# Redesigning an antibody Fv against a thioredoxin-like domain

The target, a thioredoxin-like fold domain-containing protein from a Dehalococcoidia bacterium: MAQRELYLYVVDGCETCQRARARLESCKTIAARGTLVVRSLSEPSTKRPAALVGVPSVMLEGEIIAMGTPDCCAVGALLAAMDRE

The starting Fv: VH: EVQLQESGPSLVKPSQTLSLTCSVTGDSIRSGLWSWIRKFPGNKLEYMGYIFRSGNALYHPSLKSRISITRDTSKNQHYLQLSSVTTEDTATYYCANLLESYWGEGTLVTVSA VL: DIVLTQSPATLSVTPGDSVSLSCRASQSIDNQLHWYQQKSHESPRLLIKYAKTRESGIPSRFSGSGSGTDFTLSINSVETEDFGMYFCQQNDNYPFTFGGGTKLEIK

Structure prediction before any mutation:
């Protein structure tokens, strides 16, 4: 069974990033279907994806699927649809 | 160079379904986020929804009972359907890529008896 | 829903004037505020993203400032091609919303 990894890209001191992280970490529809991985661009070792246009952004399989403070229901619905494939 | 073009009827009667096509050239609709936005008389803009790479869509909560956004990757097109229209749905409809500078030319749809 | 209130609704100026357009958010949206220009019979064009970052190809006379709830688009020395509508847009929280717009018109 493949576990899907959602990458949340953030920077230090970003207020919207903190809200996005808190919302996604509390999102049971995501926890049921995948793993949230927080990546800070403030860390020198973090590679910036070419598709990234700003923070916070949520990426799945190399594609931006949300920006700002994400909607848990929408992200959960996307993950559910991908599992049926 | 990415280009977007809306097409569909310019006049729709109340209670009917508004159906529009966005044709994309210069990029594949399998990449990025492709959205529909409308501008009402009086210059108010509304973000209607967008379609993901998976083919699933996210809709504005006020529209979610009447809206469908779909695609055909072989034709490189995505579609808007808005059911049960009223005169309040009269607007210019745009397709766009999310937070990129690619927008269609827009198409005016008038809902009138 | 986050409400973006733009003022003034209309701003009448002579080319060469410098102007400021206001966008006020109903709650803090940090820097998640973007500015679009829409000229007559054209599609919107992204000018400024994330409050302050000018999009590629946008003239330096456009600049953005602000964070939290109060944001400003500044145009130094307005040119004739700058007349049209200006909208702010937020992506801090779902659903994404636009301001009501400011019309920049020739005096």
């Amino acid at each position: 069974m493949a576990q899907r990894e959602l990458y949340l890209y953030v920077v230090d001191g970003c207020e919207t990033c903190q809200r996005a992280r808190a919302r996604l970490e509390s999102c049971k529809t995501i926890a049921a279907r995948g793993t949230l991985v927080v990546r800070s661009l403030s860390e020198p070792s973090t590679k910036r994806p070419a598709a990234l246009v700003g923070v916070p952004s949520v990426m799945l399989e190399g594609e931006i699927i949300a920006m700002g403070t994400p909607d848990c229901c929408a992200v959960g619905a996307l993950l559910a649809a991908m599992d049926r494939e | 160079e990415v280009q977007l073009q809306e097409s569909g009827p310019s006049l729709v009667k109340p209670s009917q379904t508004l159906s529009l096509t966005c044709s994309v050239t210069g990029d594949s609709i399998r990449s990025g986020l492709w959205s529909w936005i409308r501008k009402f008389p009086g210059n108010k803009l509304e973000y209607m929804g967008y379609i993901f790479r998976s083919g699933n869509a996210l809709y504005h909560p006020s529209l979610k009972s009447r809206i469908s956004i779909t695609r055909d990757t072989s034709k490189n097109q995505h579609y808007l359907q808005l059911s049960s229209v009223t005169t309040e749905d009269t607007a210019t409809y745009y397709c766009a890529n999310l937070l990129e500078s690619y927008w269609g030319e827009g198409t005016l749809v008038t809902v009138s008896a | 829903d986050i409400v973006l209130t733009q003022s003034p609704a209309t701003l009448s100026v002579t080319p060469g004037d410098s102007v400021s357009l206001s966008c006020r958010a109903s709650q803090s949206i940090d820097n998640q505020l973007h500015w679009y220009q829409q000229k007559s019979h054209e599609s919107p064009r992204l000018l400024i993203k994330y409050a302050k970052t000018r999009e590629s190809g946008i003239p330096s006379r456009f600049s953005g400032s602000g964070s939290g709830t109060d944001f400003t688009l500044s145009i130094n020395s307005v040119e004739t091609e700058d007349f049209g509508m200006y909208f702010c847009q937020q992506n801090d929280n779902y659903p994404f919303t636009f301001g009501g717009g400011t019309k920049l018109e020739i005096k």

The site spans target helices carrying Glu15, Thr16, Arg19, Arg23, Ala74 and Leu78, a strand from Glu63 to Met67, and nearby loops. VL faces the stretch from Glu15 to Arg23 and the loops around Gly54 and Thr69, while VH covers the strand and Leu78.

Numbering is sequential along each chain, and residues without a VH or VL label are the target's. Each round modifies the parent sequence, the best design so far. All structures and outcomes here are unverified predictions from a structural model.

## Round 1: VH Leu33 to Met, VL Asp30 to Tyr

VH Leu33 rests against Ile64, while VL Asp30, in CDR-L1, hydrogen-bonds to the backbone of Glu15 and Thr16. By the model's reckoning, the variant with Met and Tyr is a much weaker binder than the parent sequence. It has no reliable placement on the target. Tyr may be too bulky to reproduce those backbone bonds, but either change could be responsible.

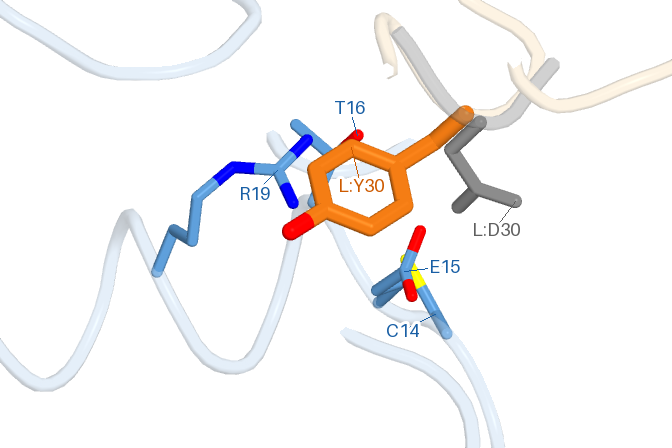
VL Asp30 to Tyr near Glu15 and Thr16, overlaid on the parent's pose, with the old side chain gray, the new one orange and target residues blue. In every panel, a dashed line is a polar contact in that particular model; a bond that most other predictions lack is treated as absent in the text.

## Round 2: VH Tyr50 to Lys, VL Tyr50 to Val

VH Tyr50 only grazes Ile65, and VL Tyr50 lies against Gly54. Replacing them with Lys and Val probably impairs binding severely. The model cannot settle on a complex. Lys could bring an unpaired charge near a hydrophobic residue, and Val may be too short to cover the loop.

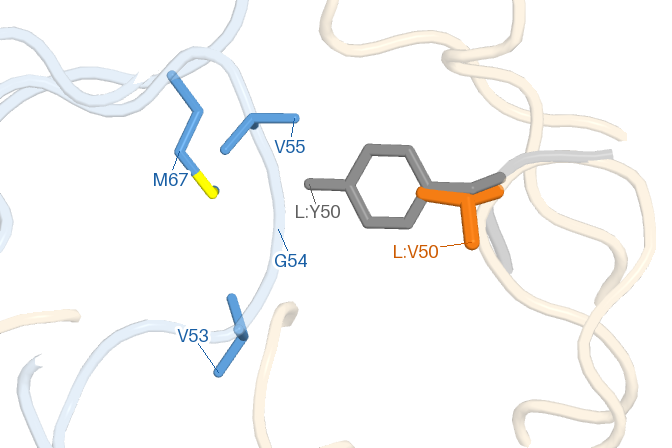
VL Tyr50 to Val beside Val53, Gly54 and Val55, overlaid on the parent's pose.

## Round 3: VL Asp30 to Asn

VL Asp30 makes its backbone bonds despite sitting close to the like charge of Glu15. After the change to neutral Asn, the predicted affinity is lower, and the binding geometry becomes uncertain. A carboxylate is a strong acceptor for backbone NH groups, which may matter more here than the repulsion.

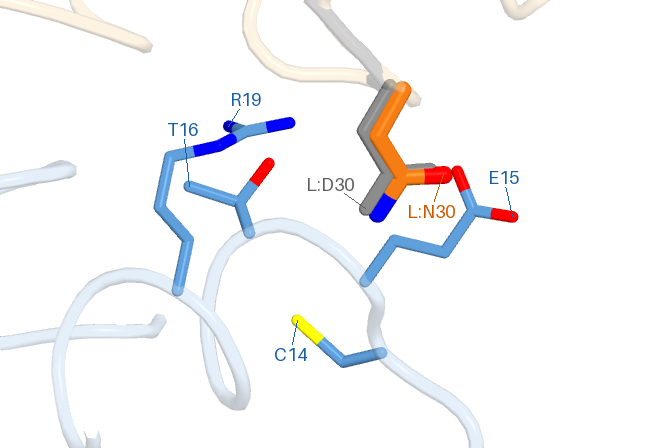
VL Asp30 to Asn, with Cys14, Glu15, Thr16 and Arg19.

## Round 4: VL Asp92 to Glu

VL Asp92, in CDR-L3, forms a salt bridge with Arg19, hydrogen-bonds to Thr16, and uses its backbone to bond with Thr69. With Glu in place, the binder is predicted to outbind the parent sequence.

Glu keeps those interactions, adds a side-chain hydrogen bond to Thr69 and nestles against Thr16. Its extra methylene seems to let the same charge reach more partners. Elsewhere, VH Leu33 gains contact with Ile65, and VH Phe52 with Ala74. This variant becomes the parent.

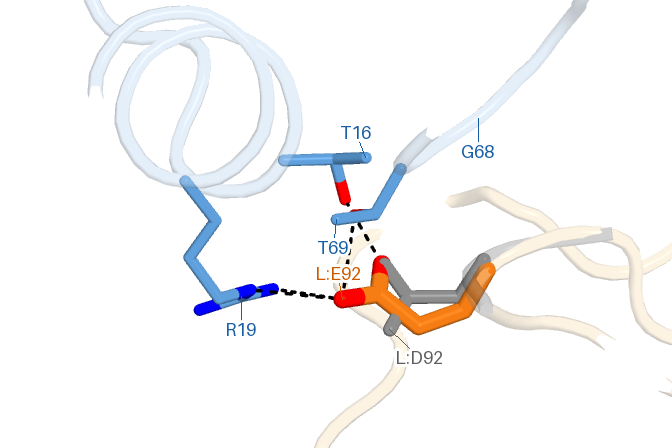
VL Asp92 to Glu among Thr16, Arg19, Gly68 and Thr69.

## Round 5: VH Asn56 to Met, VL Glu92 to His

VH Asn56 skims Ala77, Leu78 and Ala81, while VL Glu92 links Thr16, Arg19 and Thr69. In silico, Met and His together should lower affinity sharply. No trustworthy pose emerges. His cannot supply a negative charge for Arg19, making it the likelier cause, though the effect of Met is not separated out.

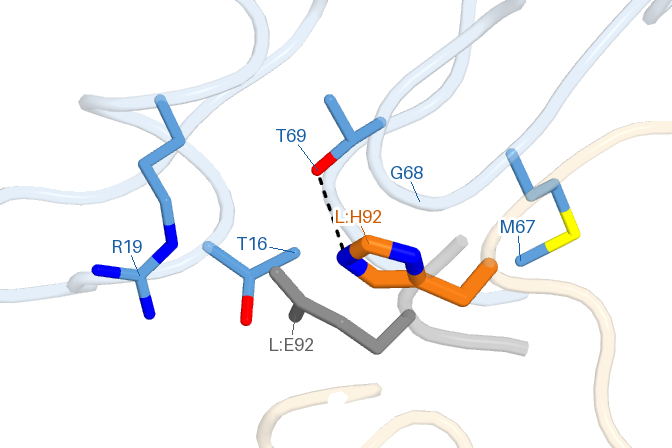
VL Glu92 to His, with Thr16, Arg19 and Thr69.

## Round 6: VH Leu58 to Gln, VL Ile29 to Arg

Let's talk about putting Gln at VH Leu58, which touches Ala74, and Arg at VL Ile29, which brushes Thr16 and Arg19. The pair is predicted to hurt binding badly, and the model cannot place the variant with confidence. Gln may weaken a hydrophobic contact, while Arg could repel Arg19 or distort CDR-L1.

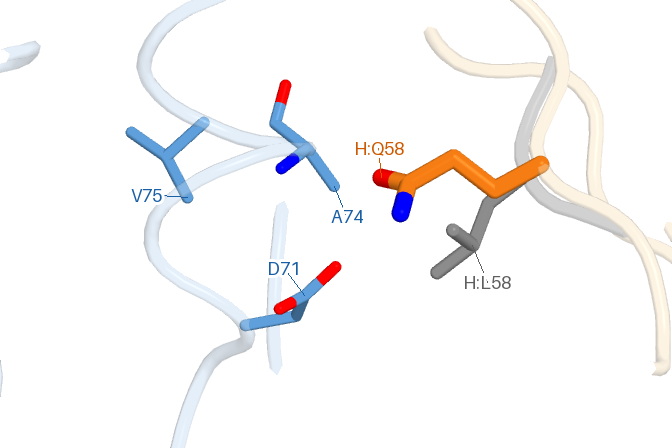
VH Leu58 to Gln near Asp71, Ala74 and Val75, overlaid on the parent's pose.

## Round 7: VH Gly32 to Asn, VL Tyr50 to Ile

VH Gly32 bonds to Glu63 through its backbone, and VL Tyr50 now covers Val53 and Gly54. By the model's reckoning, the variant with Asn and Ile binds far more weakly than the parent sequence. Its position on the target is unresolved. Asn might crowd CDR-H1, and branched Ile may be a poor substitute for a flat ring.

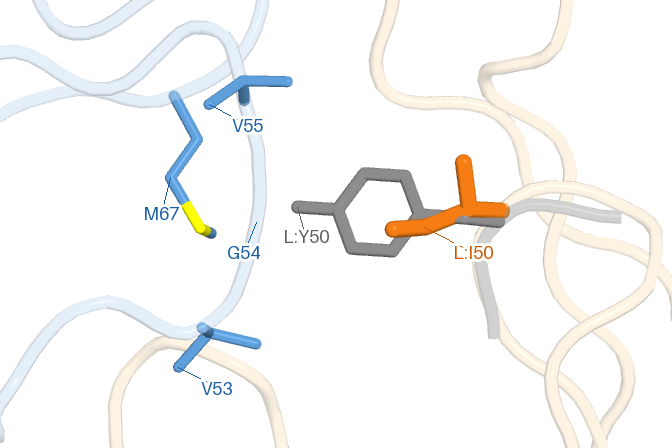
VL Tyr50 to Ile beside Val53 and Gly54, overlaid on the parent's pose.

## Round 8: VH Leu33 to Ile, VL Asp30 to Tyr

In the current parent, VH Leu33 meets Ile65 and Met67, and VL Asp30 still holds the backbone of Glu15 and Thr16. Switching to Ile and Tyr probably impairs binding greatly. The predicted complex is unreliable. Suspicion falls on the Tyr shared with round 1, but both rounds also alter VH Leu33.

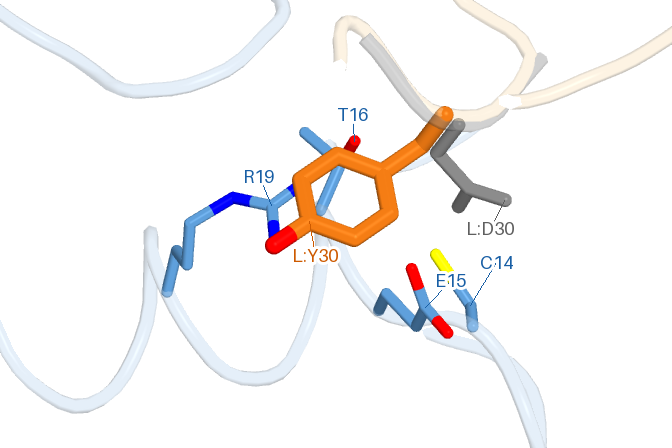
VL Asp30 to Tyr near Glu15, Thr16 and Arg19, overlaid on the parent's pose.

## Round 9: VH Asn56 to Leu

VH Asn56, in CDR-H2, is a polar residue that hardly engages Ala77, Leu78 and Ala81. After the change to Leu, the computed affinity is higher.

Leu settles against Ala77 and Leu78, probably because this nonpolar helix face offers surface to bury and little for an amide to bond with. VH Leu99 also gains contact with Val53, while VH Phe52 loses Ala74. The change is carried forward.

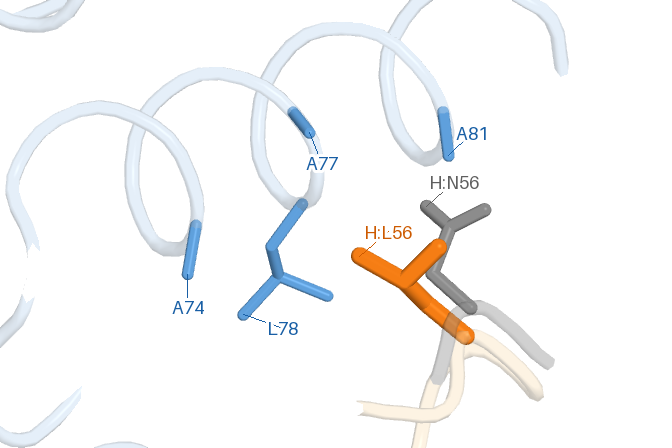
VH Asn56 to Leu facing Ala77, Leu78 and Ala81.

## Round 10: VL Asn93 to Glu, VL Phe96 to Tyr

In CDR-L3, VL Asn93 hydrogen-bonds to Arg23 and Thr69, and VL Phe96 leans on Met67. With Glu and Tyr in place, the binder appears in the model to outbind the parent sequence.

Glu trades the old bonds for a salt bridge with Arg23, and Tyr's hydroxyl reaches the backbone of Met67. VH Arg53 also picks up a backbone bond to Glu63. Both new side chains find complementary partners, so either or both could explain the gain. Both join the parent.

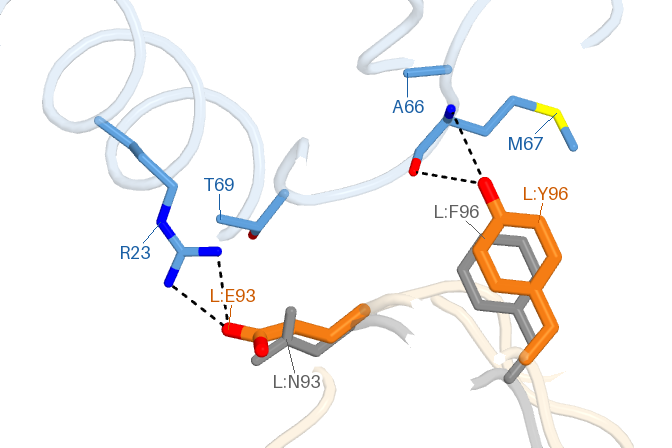
VL Asn93 to Glu and VL Phe96 to Tyr, with Arg23, Met67 and Thr69.

## Round 11: VL Tyr50 to Leu

VL Tyr50, in CDR-L2, sits over Gly54. In silico, Leu here should lower affinity substantially. The model finds no convincing pose, and this time the change stands alone. Glycine leaves the target backbone exposed, and Tyr may cover it in a way that aliphatic side chains cannot.

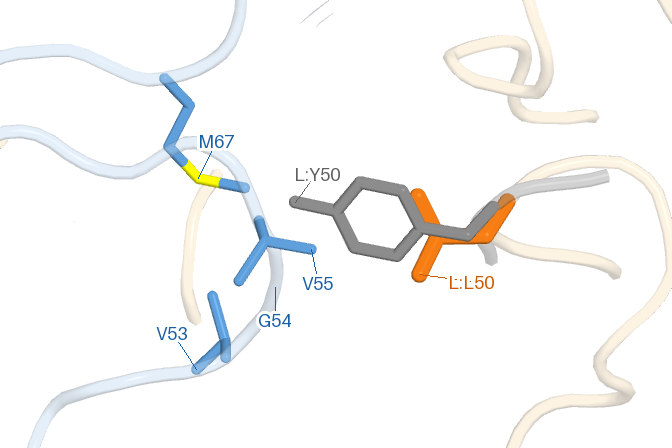
VL Tyr50 to Leu, with Val53, Gly54, Val55 and Met67.

## Round 12: VL Asp30 to Glu, VL Tyr50 to Phe

Let's talk about two conservative changes: Glu for VL Asp30, at the backbone of Glu15 and Thr16, and Phe for VL Tyr50, over Gly54. Together they are expected to hurt binding considerably.

Yet Glu keeps the backbone bonds, touches Cys14 and adds a bond to Thr16, while Phe contacts Val53, Gly54 and Met67. These contacts don't explain the drop. Asp's shorter reach or Tyr's hydroxyl may matter.

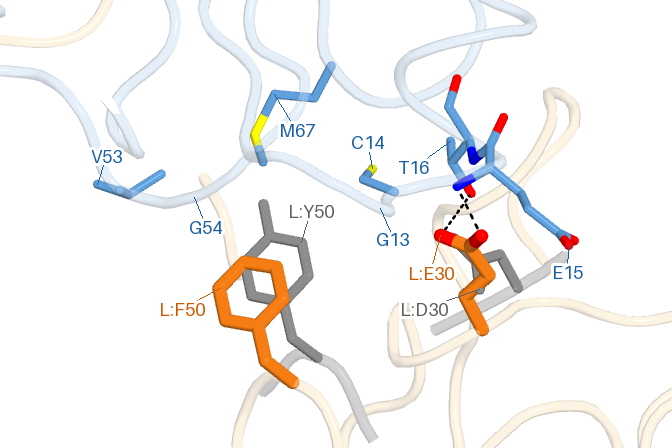
VL Asp30 to Glu and VL Tyr50 to Phe, with Cys14, Glu15, Thr16, Val53, Gly54 and Met67.

## Round 13: VH Arg53 to Tyr

VH Arg53, in CDR-H2, forms salt bridges with Glu61 and Glu63. By the model's reckoning, the Tyr variant is a far weaker binder than the parent sequence. No dependable complex is predicted, most likely because neutral Tyr leaves this acidic patch without its countercharge.

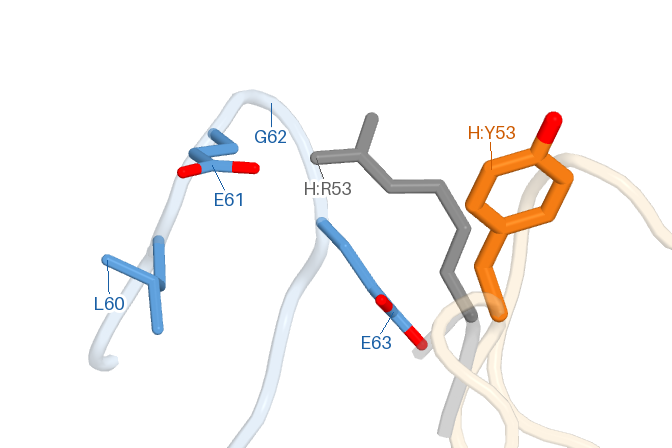
VH Arg53 to Tyr near Glu61 and Glu63, overlaid on the parent's pose.

## Round 14: VH Leu56 to Trp

VH Leu56 now lies against Leu78 and Ala81. Changing it to Trp probably makes little difference to binding. Trp touches the same residues, while VH Ser54 gains a backbone bond to Glu63 and VH Leu58 loses Ala74. The position seems to tolerate extra bulk without necessarily rewarding it. The parent keeps Leu.

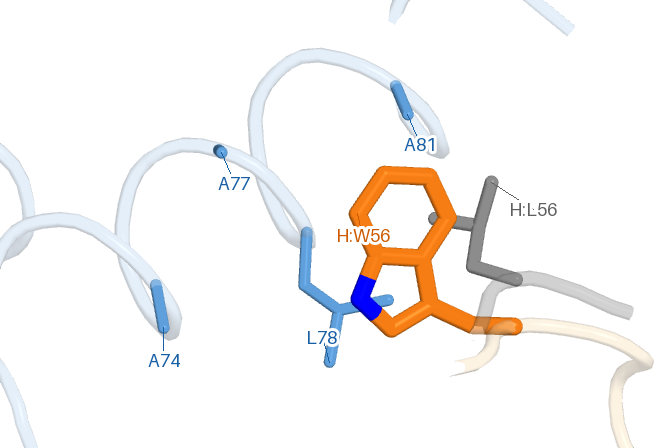
VH Leu56 to Trp facing Ala77, Leu78 and Ala81.

## Round 15: VH Ser54 to Gly, VL Tyr50 to Arg

VH Ser54 makes only glancing contact with Glu63, Leu78 and Met82, and VL Tyr50 covers Gly54. After the changes to Gly and Arg, the predicted affinity is much lower, with the pose left uncertain. Losing VL Tyr50 is a plausible cause given round 11, although Gly might also loosen CDR-H2.

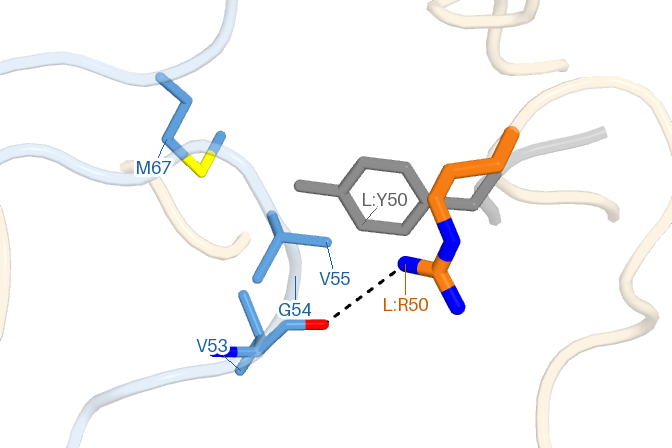
VL Tyr50 to Arg, with Val53, Gly54, Val55 and Met67.

## Round 16: VH Ser54 to Arg, VH Leu56 to Phe

VH Ser54 sits at the fringe of Glu63, Leu78 and Met82, while VH Leu56 contacts Leu78 and Ala81. With Arg and Phe in place, the binder is predicted to outbind the parent sequence.

Arg forms a salt bridge with Glu61, despite approaching the like charge of Arg4. Phe keeps Leu's contacts and extends to Met82. Better charge pairing, broader hydrophobic coverage or both may be at work. Both changes are kept.

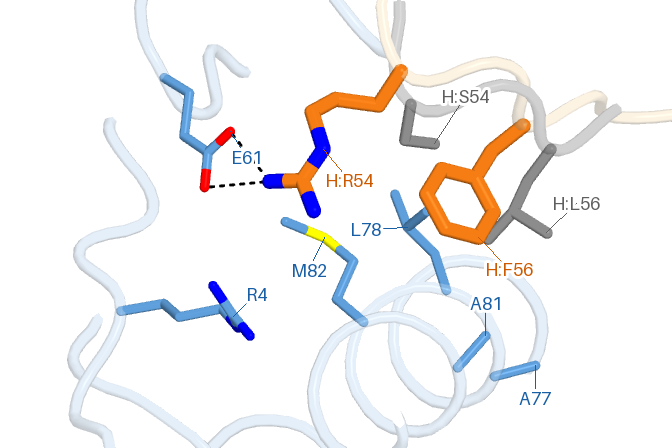
VH Ser54 to Arg and VH Leu56 to Phe, with Arg4, Glu61, Leu78, Ala81 and Met82.

## The resulting design

The round 16 variant is the best overall, with a confidently modelled interface and much stronger predicted binding than the start. It carries VH Arg54 and Phe56, and VL Glu92, Glu93 and Tyr96.

Its sequence: VH: EVQLQESGPSLVKPSQTLSLTCSVTGDSIRSGLWSWIRKFPGNKLEYMGYIFRRGFALYHPSLKSRISITRDTSKNQHYLQLSSVTTEDTATYYCANLLESYWGEGTLVTVSA VL: DIVLTQSPATLSVTPGDSVSLSCRASQSIDNQLHWYQQKSHESPRLLIKYAKTRESGIPSRFSGSGSGTDFTLSINSVETEDFGMYFCQQNEEYPYTFGGGTKLEIK

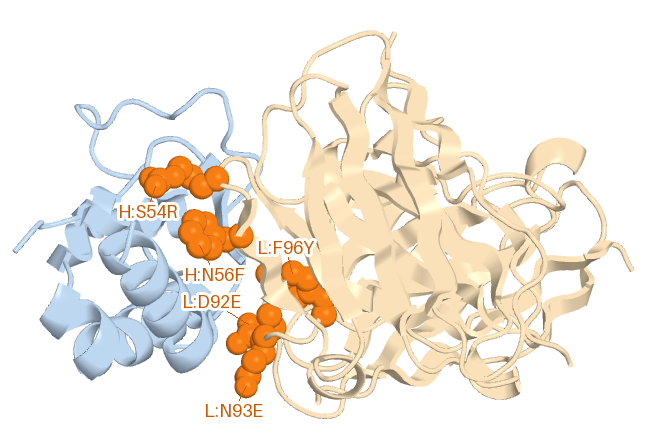
The whole complex, with the target pale blue, the binder pale orange and side chains that differ from the start as orange spheres.

## What this target wants from a binder

The predictions favor opposite charges at two patches. Arg19 and Arg23 pair with Glu at VL 92 and 93, and Glu's extra reach over Asp is supported on its own at VL 92. Glu61 and Glu63 pair with Arg at VH 54 and 53. The evidence is firmest for VH Arg53, since VH Arg54 and VL Glu93 each arrive with another change.

The helix around Leu78 favors a hydrophobic residue at VH 56, where Leu improves on Asn, Trp roughly matches Leu, and Phe features in the best design. VH Leu33, Phe52 and Leu99 cover the nonpolar surface of Val53, Ile64, Ile65 and Met67. Tyrosines at VH 50 and VL 96 bond to the strand's backbone.

The model also favors keeping VL Asp30 at the backbone of Glu15 and Thr16, and VL Tyr50 over Gly54. Every variant that replaces either fares worse, though only Asn at VL 30 and Leu at VL 50 are tested alone. Avoid stripping the charge from a salt bridge, removing an acid just because a like charge is nearby, or assuming that more contacts mean stronger predicted binding.